# Redesigning a minibinder against a polyhydroxyalkanoic acid synthase

The target was a polyhydroxyalkanoic acid synthase from *Litoribrevibacter albus*, or possibly one domain of it. The binder was a helical protein of 85 residues.

Target sequence: MSFDKGQFVENPCFRVECSAFNPRWFSGMAKISVKKDHNLGLEQALKDAEQLALMLADRFDAKYEWKGNKLVFHRTGVKGFLDVTETTLEIHVELALLMRPFKAVVEREIHNYLEKELR

Starting binder: DEEEFFEELNERMYKIYEDILKKAAGEEVAEKFKELYREYKRKNIRSPMNWYVNAIQEIMESALSPEKEEEVLEMFEEFFDKFEQ

Here is the predicted structure of the unmutated complex.
Amino acid sequence: MSFDKGQFVENPCFRVECSAFNPRWFSGMAKISVKKDHNLGLEQALKDAEQLALMLADRFDAKYEWKGNKLVFHRTGVKGFLDVTETTLEIHVELALLMRPFKAVVEREIHNYLEKELR
Amino acid sequence: DEEEFFEELNERMYKIYEDILKKAAGEEVAEKFKELYREYKRKNIRSPMNWYVNAIQEIMESALSPEKEEEVLEMFEEFFDKFEQ
Repeated sequence: MSFDKGQFVENPCFRVECSAFNPRWFSGMAKISVKKDHNLGLEQALKDAEQLALMLADRFDAKYEWKGNKLVFHRTGVKGFLDVTETTLEIHVELALLMRPFKAVVEREIHNYLEKELR
Repeated sequence: DEEEFFEELNERMYKIYEDILKKAAGEEVAEKFKELYREYKRKNIRSPMNWYVNAIQEIMESALSPEKEEEVLEMFEEFFDKFEQ
């Protein structure tokens, strides 16, 4: 549905970025991976995860969508997901080469949110 | 105070990117980046952090050959590798 011929050439990649980007953009990526235990229950954890996803999506001018208990977001240079269970919330963010200077800020914001909201 | 922190971070990041573009691709390319940054600041004072990716991509597509683009990205990677240690 979101695939148009102008956005998705013969390359089998996901998005228009595959045809427009030098592969070097994804060399030297930074990864953020945070996992936190919680005792909030699934419903509350999903609500908290959605608020975190909103914050991250706003930082990256991205949109998020639900895939089951997982929130997925992506945009040029950034992709990630939040995975929620009854007892854990796990966050993964991948930053392209040019976004590497922002790794520390993004990681700090994630940790600050989790320390404040998930105890 | 958090707004002041992000503004200072944003300007430091701008200087890093401008310096690398200047060294890798020359002053004319760095000036194009500077013009994009002035427009960005005028229009929206709290733009998303990924603006730099979009701006550099625009410059590479409009002003650089594929070979030069590769050299620029290599210089960014080398700089960030040193910076993160």

The site on the target was largely helical. It included a hydrophobic surface formed by F21, W25, L97, L98, M99, P101, F102 and V105, with charged residues such as R24, D58, R59 and R100 around it. All structures and binding outcomes here were computed, and none was measured. Each variant was built on the current lead, initially the starting binder, and compared with it.

## R46P, Y52M and I56L

In the binder's third helix, Y52 rested on target F102 and I56 on target L98, while loop residue R46 had no stable partner. The variant ranked about the same and was not kept. L56 still met L98, M52 only grazed F102, and P46 stayed clear of the target. These hydrophobic replacements seemed tolerable, at least together.

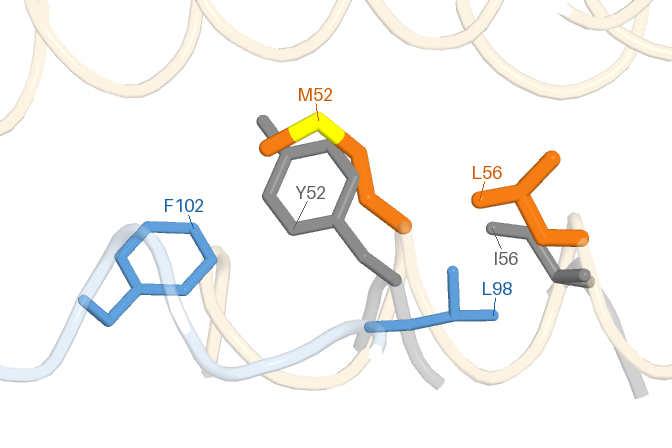
I56L and Y52M beside target L98 and F102, with old side chains in gray, new ones in orange and target residues in blue. Here and below, any dashes link polar atoms that lie close in one sampled model; the text counts only contacts that most of the models share.

## M49L, V53A and F76H

Binder M49 lay against target M99, F102 and V106, V53 against W25, L98 and M99, and F76, in the fourth helix, against L98. The calculation disfavored the combination, which was dropped. It could not be placed reliably on the target, so its contacts are unknown. A smaller alanine and a more polar histidine may have suited this greasy surface poorly.

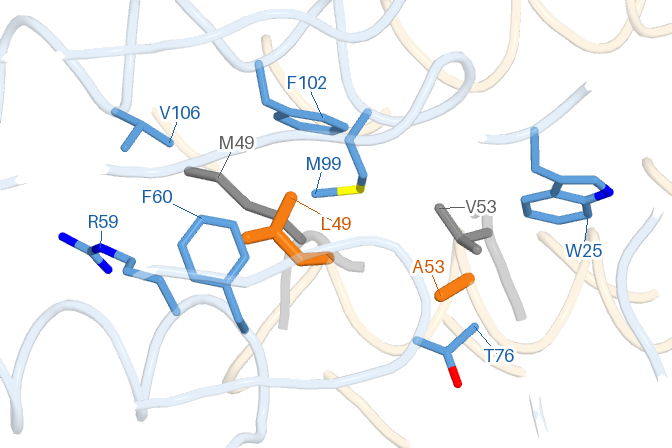
M49L and V53A laid onto the earlier design's pose, with target W25, R59, F60, T76, M99, F102 and V106.

## E77K

E77, in the binder's fourth helix, leaned on target L97. Lysine here was predicted to improve binding, and the variant became the current lead. K77 kept L97 and reached target G28, while binder E69 formed a salt bridge with target R24. Lysine's longer hydrocarbon stem may have covered the edge of the hydrophobic patch better.

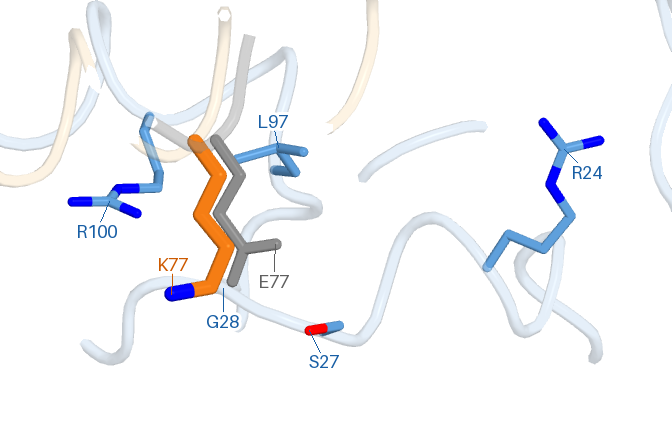
E77K among target R24, S27, G28, L97 and R100.

## W51G

Binder W51, in the third helix, made no lasting contact with the target. The glycine variant ranked worse and was discarded. G51 had no partner either, but binder L9 lost target V105 and M13 lost F102. Replacing a large ring with a flexible glycine probably weakened the helix or its packing within the binder.

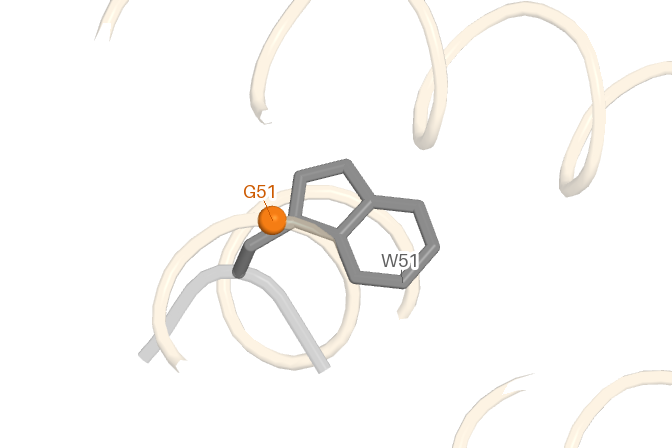
W51G, with no target residue close enough to be drawn.

## Y17W and L73Y

Y17, in the binder's first helix, hydrogen-bonded to the backbone of target L98 and touched L98, P101 and F102. Binder L73 lay against target R24 and W25. The pair was predicted to boost binding and was carried forward. The binder settled into a new position, with W17 against target W25 and Y73 spanning R24, W25 and L97. Gathering aromatic rings around the target's tryptophan may have outweighed the lost hydrogen bond.

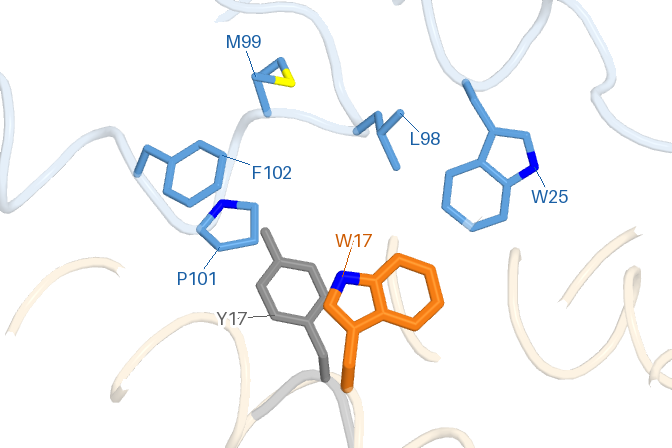
Y17W with target W25, L98, M99, P101 and F102.

## R12K, N54L and Y73V

Binder R12 hydrogen-bonded to the backbone of target P101, N54 had no regular partner, and Y73 covered target R24, W25 and L97. This variant was predicted to bind much more weakly and was rejected. The binder moved, K12 lost the hydrogen bond, V73 no longer reached L97, and L54 just brushed target R75. Either shortened side chain could have been responsible.

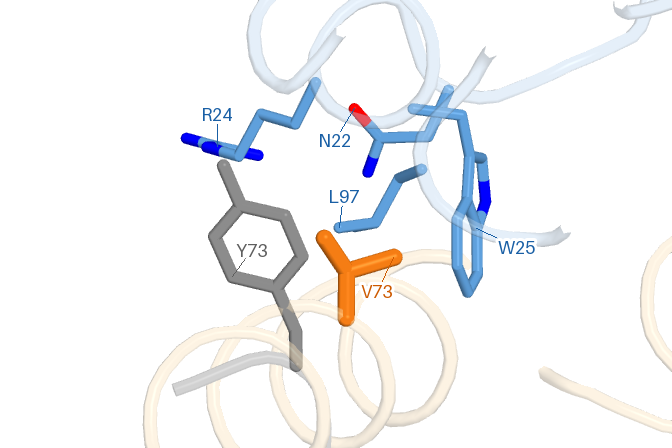
Y73V with target N22, R24, W25 and L97.

## E2W, N50T and F76W

Binder E2 sat near the similarly charged target D58, N50 hydrogen-bonded to target R75, and F76 nestled among target W25, L97, L98 and P101. The set ranked far worse, leaving the lead unchanged. W2 met target R59, T50 bonded to D61 and R75, and W76 exchanged its L98 contact for a hydrogen bond to the L97 backbone. Binder M13 lost target F102 and E84 lost its salt bridge to R100, suggesting that the new interactions came at a cost to the overall fit.

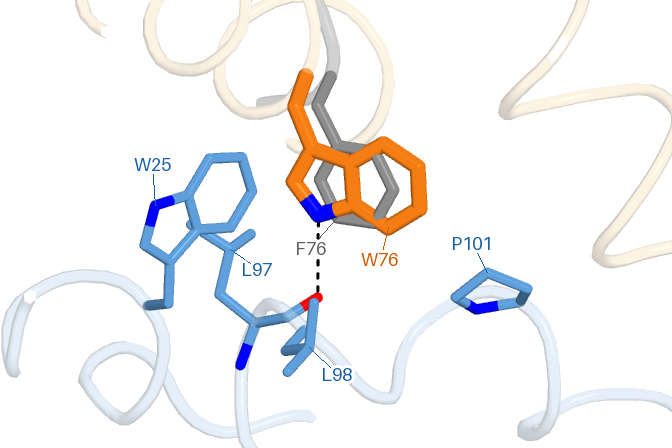
F76W with target W25, L97, L98 and P101.

## I56P

I56, within the binder's third helix, touched target F21 and L98. Proline was predicted to impair binding severely and was not retained. P56 only skimmed L98, and the binder repositioned. Proline lacks a backbone amide hydrogen, so it probably distorted the helix as well as removing hydrophobic bulk.

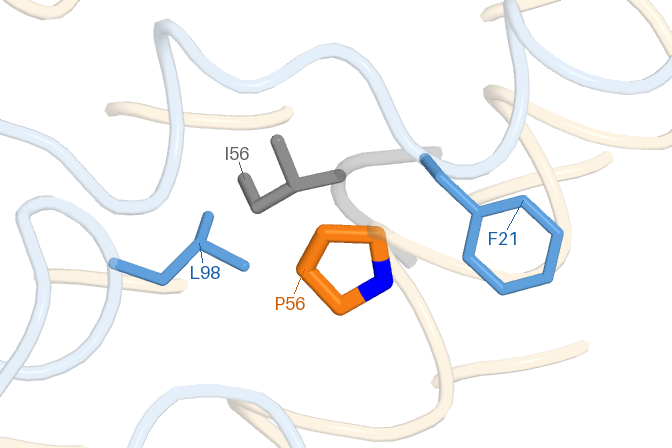
I56P beside target F21 and L98.

## F76L

Binder F76 bridged target W25, L97, L98 and P101. With leucine there, the variant was strongly disfavored by the calculation and set aside. L76 held W25 and L97 but lost L98 and P101. As this was the only change, hydrophobicity alone appeared insufficient, and the pocket seemed to need the ring's reach.

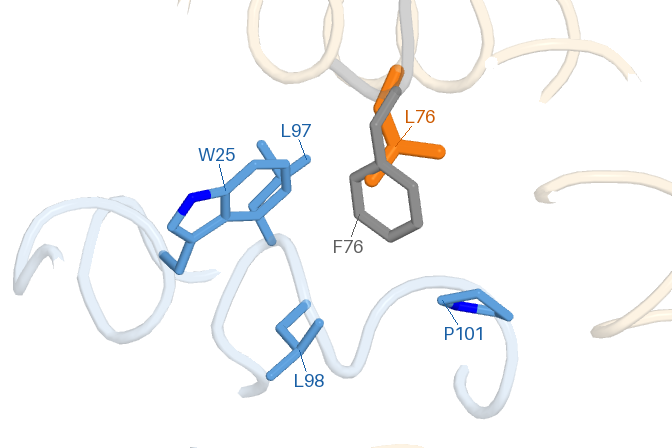
F76L among target W25, L97, L98 and P101.

## Y52G, E61R and E69K

Binder Y52 hydrogen-bonded to the backbone of target L98 and lay against L98, M99 and F102. Binder E61 grazed target A20, and E69 hydrogen-bonded to target W25. Together the changes were predicted to diminish binding greatly, and the lead stood. None of the new residues engaged the target, and the binding geometry altered. Losing the tyrosine was a plausible cause, though the charge reversals could also have contributed.

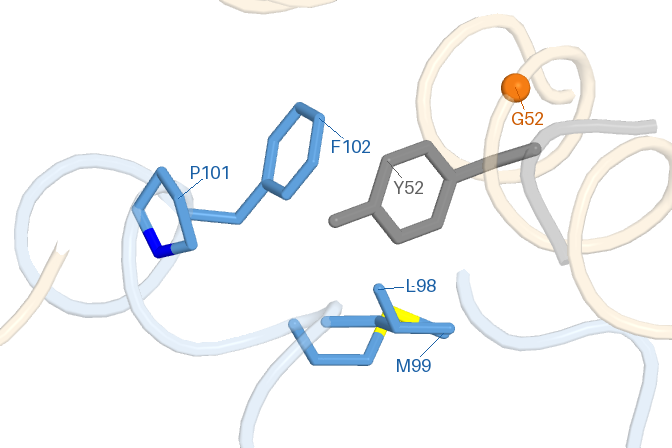
Y52G with target L98, M99, P101 and F102.

## M60Q

M60, in the binder's third helix, lay across target F21 and W25. The glutamine variant ranked far worse and was abandoned. Q60 kept F21 but lost W25, and binder Y52 came away from target F102. Glutamine is about as long as methionine, so its polar amide was the likely mismatch with these aromatic rings.

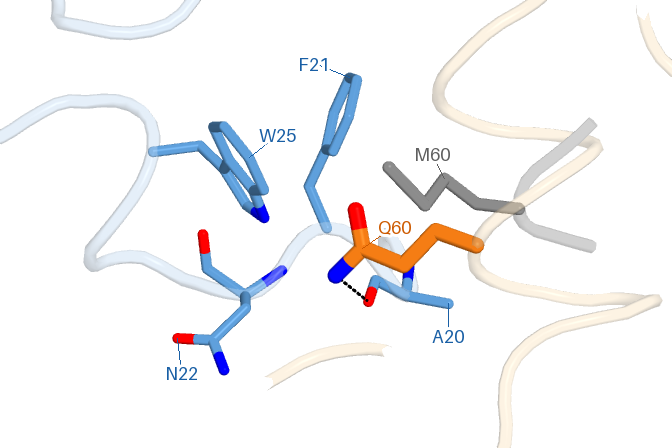
M60Q with target A20, F21, N22 and W25.

## E2Y

Binder E2 placed its negative charge close to target D58. Tyrosine left predicted binding about the same and was not adopted. Y2 hydrogen-bonded to D58 and rested against D58 and R59. Since exchanging apparent repulsion for contact achieved little, this end of the helix probably contributed little.

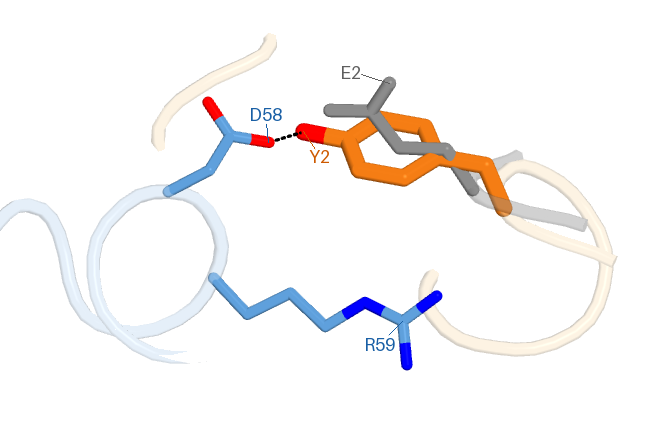
E2Y beside target D58 and R59.

## P48K, N54W and E69F

Binder P48 lightly touched target D61, N54 was unengaged, and E69 hydrogen-bonded to target W25. The variant was predicted to bind far more weakly and went no further. K48 found no partner, W54 reached target F14, and F69 lay against N22 and W25. The binder also shifted, so the added rings may have drawn it out of a better arrangement.

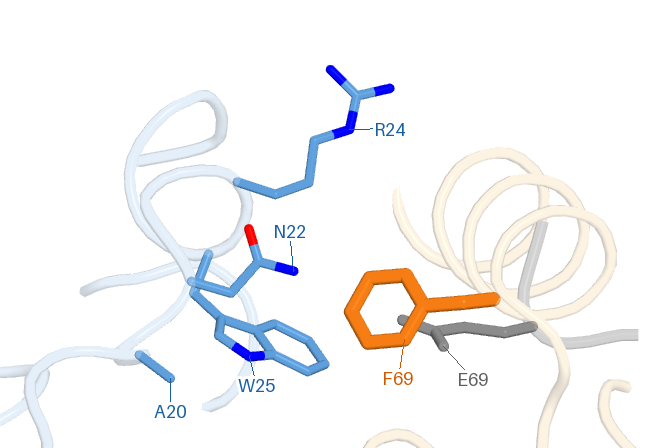
E69F with target A20, N22, R24 and W25.

## E84Y

E84, near the binder's C terminus, formed a salt bridge with target R100 and touched K103. The calculation showed no clear preference, so the lead was retained. Y84 made no persistent contact. The salt bridge seemed dispensable, as exposed ion pairs often are, although contacts rearranged elsewhere too.

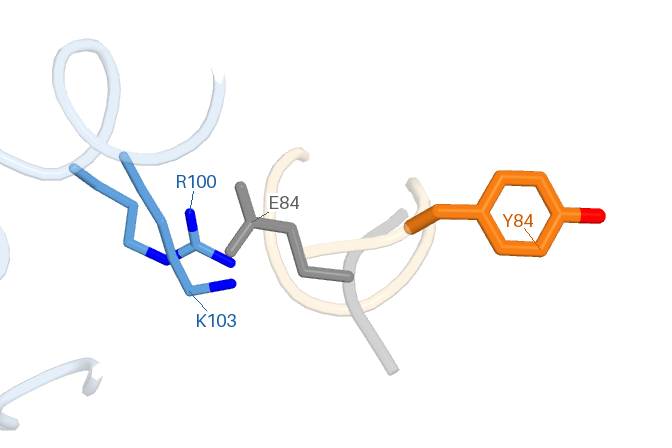
E84Y near target R100 and K103.

## Y52Q and F76W

Binder Y52 contacted target L98, M99 and F102 and bonded to the L98 backbone, while F76 sat among W25, L97, L98 and P101. The calculation disfavored the pair, and neither was kept. In a shifted complex, W76 preserved those contacts and added a hydrogen bond to the L97 backbone, but Q52 only brushed F102. That pointed toward position 52 without clearing the tryptophan.

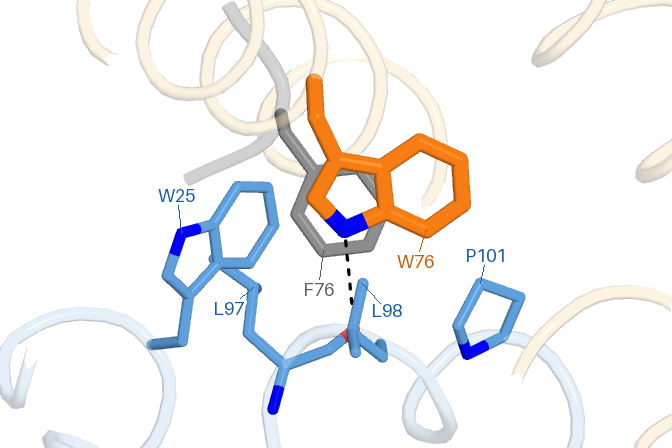
F76W surrounded by target W25, L97, L98 and P101.

## E2A, L9I and R38E

In the binder's first helix, E2 lay near target D58 and L9 touched target F102 and V105. R38, in the second helix, had no consistent target contact. The variant was predicted to bind more tightly and became the current lead. A2 grazed D58 and R59, I9 kept leucine's partners, and E38 remained unengaged. The contacts did not explain the gain, particularly as removing the same charge with E2Y had made little difference.

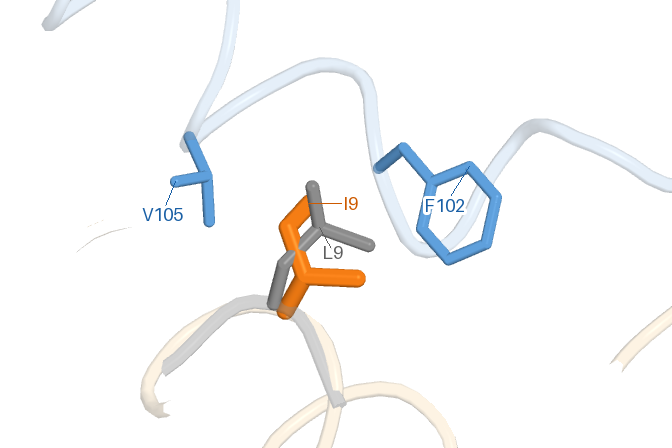
L9I against target F102 and V105.

## F6L, F76L and F80I

Binder F6 rested on target R59, F76 on W25, L97, L98 and P101, and F80 on R100 and P101. Replacing these rings was predicted to impair binding greatly, and the variant was dropped. L6 moved to target V105, L76 again lost L98 and P101, and I80 traded P101 for L97. F76L had been costly alone, so the other changes could not be judged.

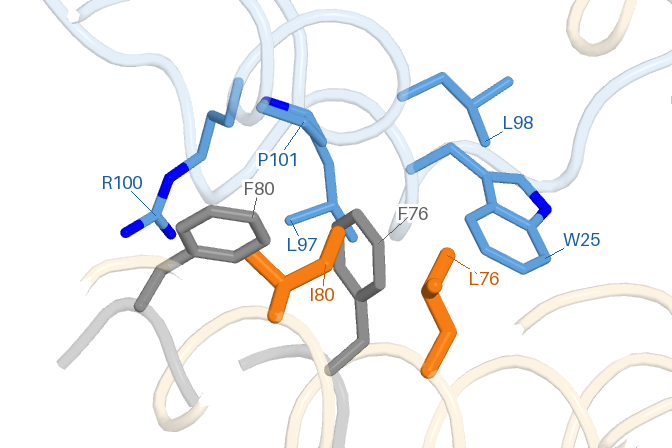
F76L and F80I with target W25, L97, L98, R100 and P101.

## W17Y, E61F and F76L

Binder W17 touched target W25, E61 skimmed A20, and F76 occupied its pocket between W25, L97, L98 and P101. This combination ranked far worse and was not pursued. The binder shifted, Y17 regained its hydrogen bond to the target L98 backbone, and F61 reached target C18. These contacts apparently could not make up for L76 once more missing L98 and P101.

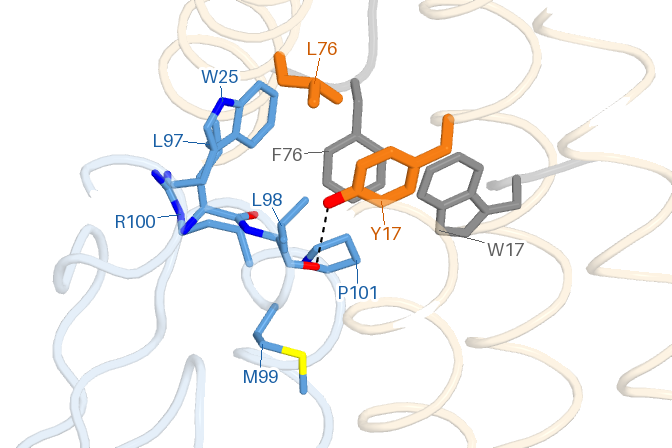
F76L and W17Y with target W25, L97, L98, M99, R100 and P101.

## Y73L

Binder Y73 lay against target R24, W25 and L97. Restoring the original leucine was predicted to diminish binding, so tyrosine stayed. L73 touched the same residues, leaving no obvious explanation in its contacts. A flat ring may cover the arginine and tryptophan more fully, which would also fit the earlier variant containing Y73V.

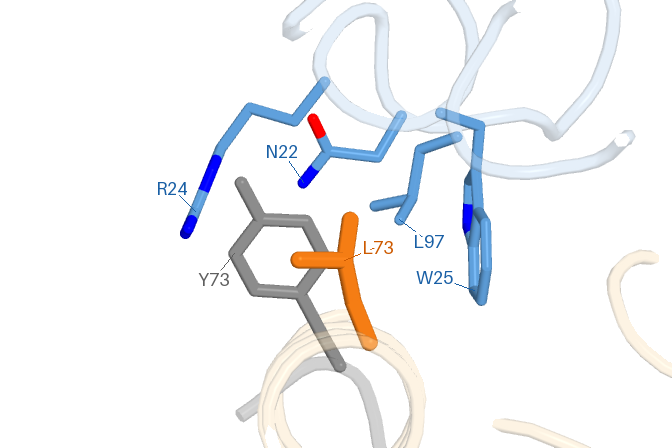
Y73L with target N22, R24, W25 and L97.

## The final design

The best design carried E2A, L9I, Y17W, R38E, L73Y and E77K. It ranked far better than the start, and its interface was predicted with confidence.

Final binder: DAEEFFEEINERMYKIWEDILKKAAGEEVAEKFKELYEEYKRKNIRSPMNWYVNAIQEIMESALSPEKEEEVYEMFKEFFDKFEQ

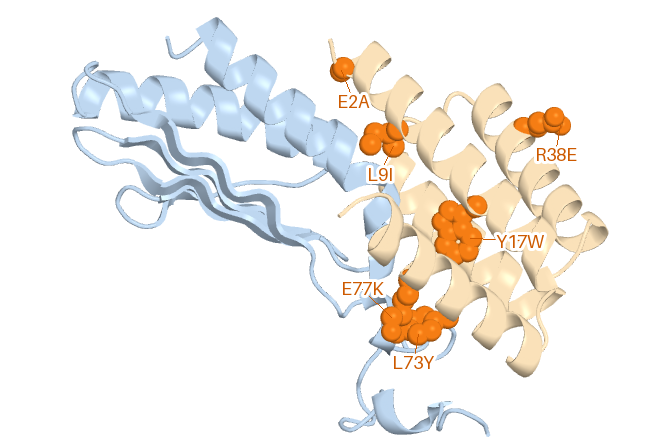
The whole final complex, with the target in pale blue, the binder in pale orange and side chains that differ from the start as orange spheres.

## What this target wants from a binder

The predictions favored close hydrophobic coverage of target F21, W25, L97, L98, P101 and F102. Single changes gave the clearest guidance on the binder: phenylalanine over leucine at 76, methionine over glutamine at 60, tyrosine over leucine at 73, and lysine over glutamate at 77.

Support was less direct for W17 against target W25, a large hydrophobic side chain at binder position 52, and R12 bonding to the target P101 backbone. Binder I9, M49, V53, I56 and F80 added nonpolar contacts in the modelled interface. Positions 2 and 84 looked permissive.

The predictions argued against shrinking the central hydrophobic side chains or making them polar, and against putting glycine or proline inside the third helix, even at a position that did not touch the target. Extra peripheral contacts did not reliably improve predicted binding, so the central fit deserves priority.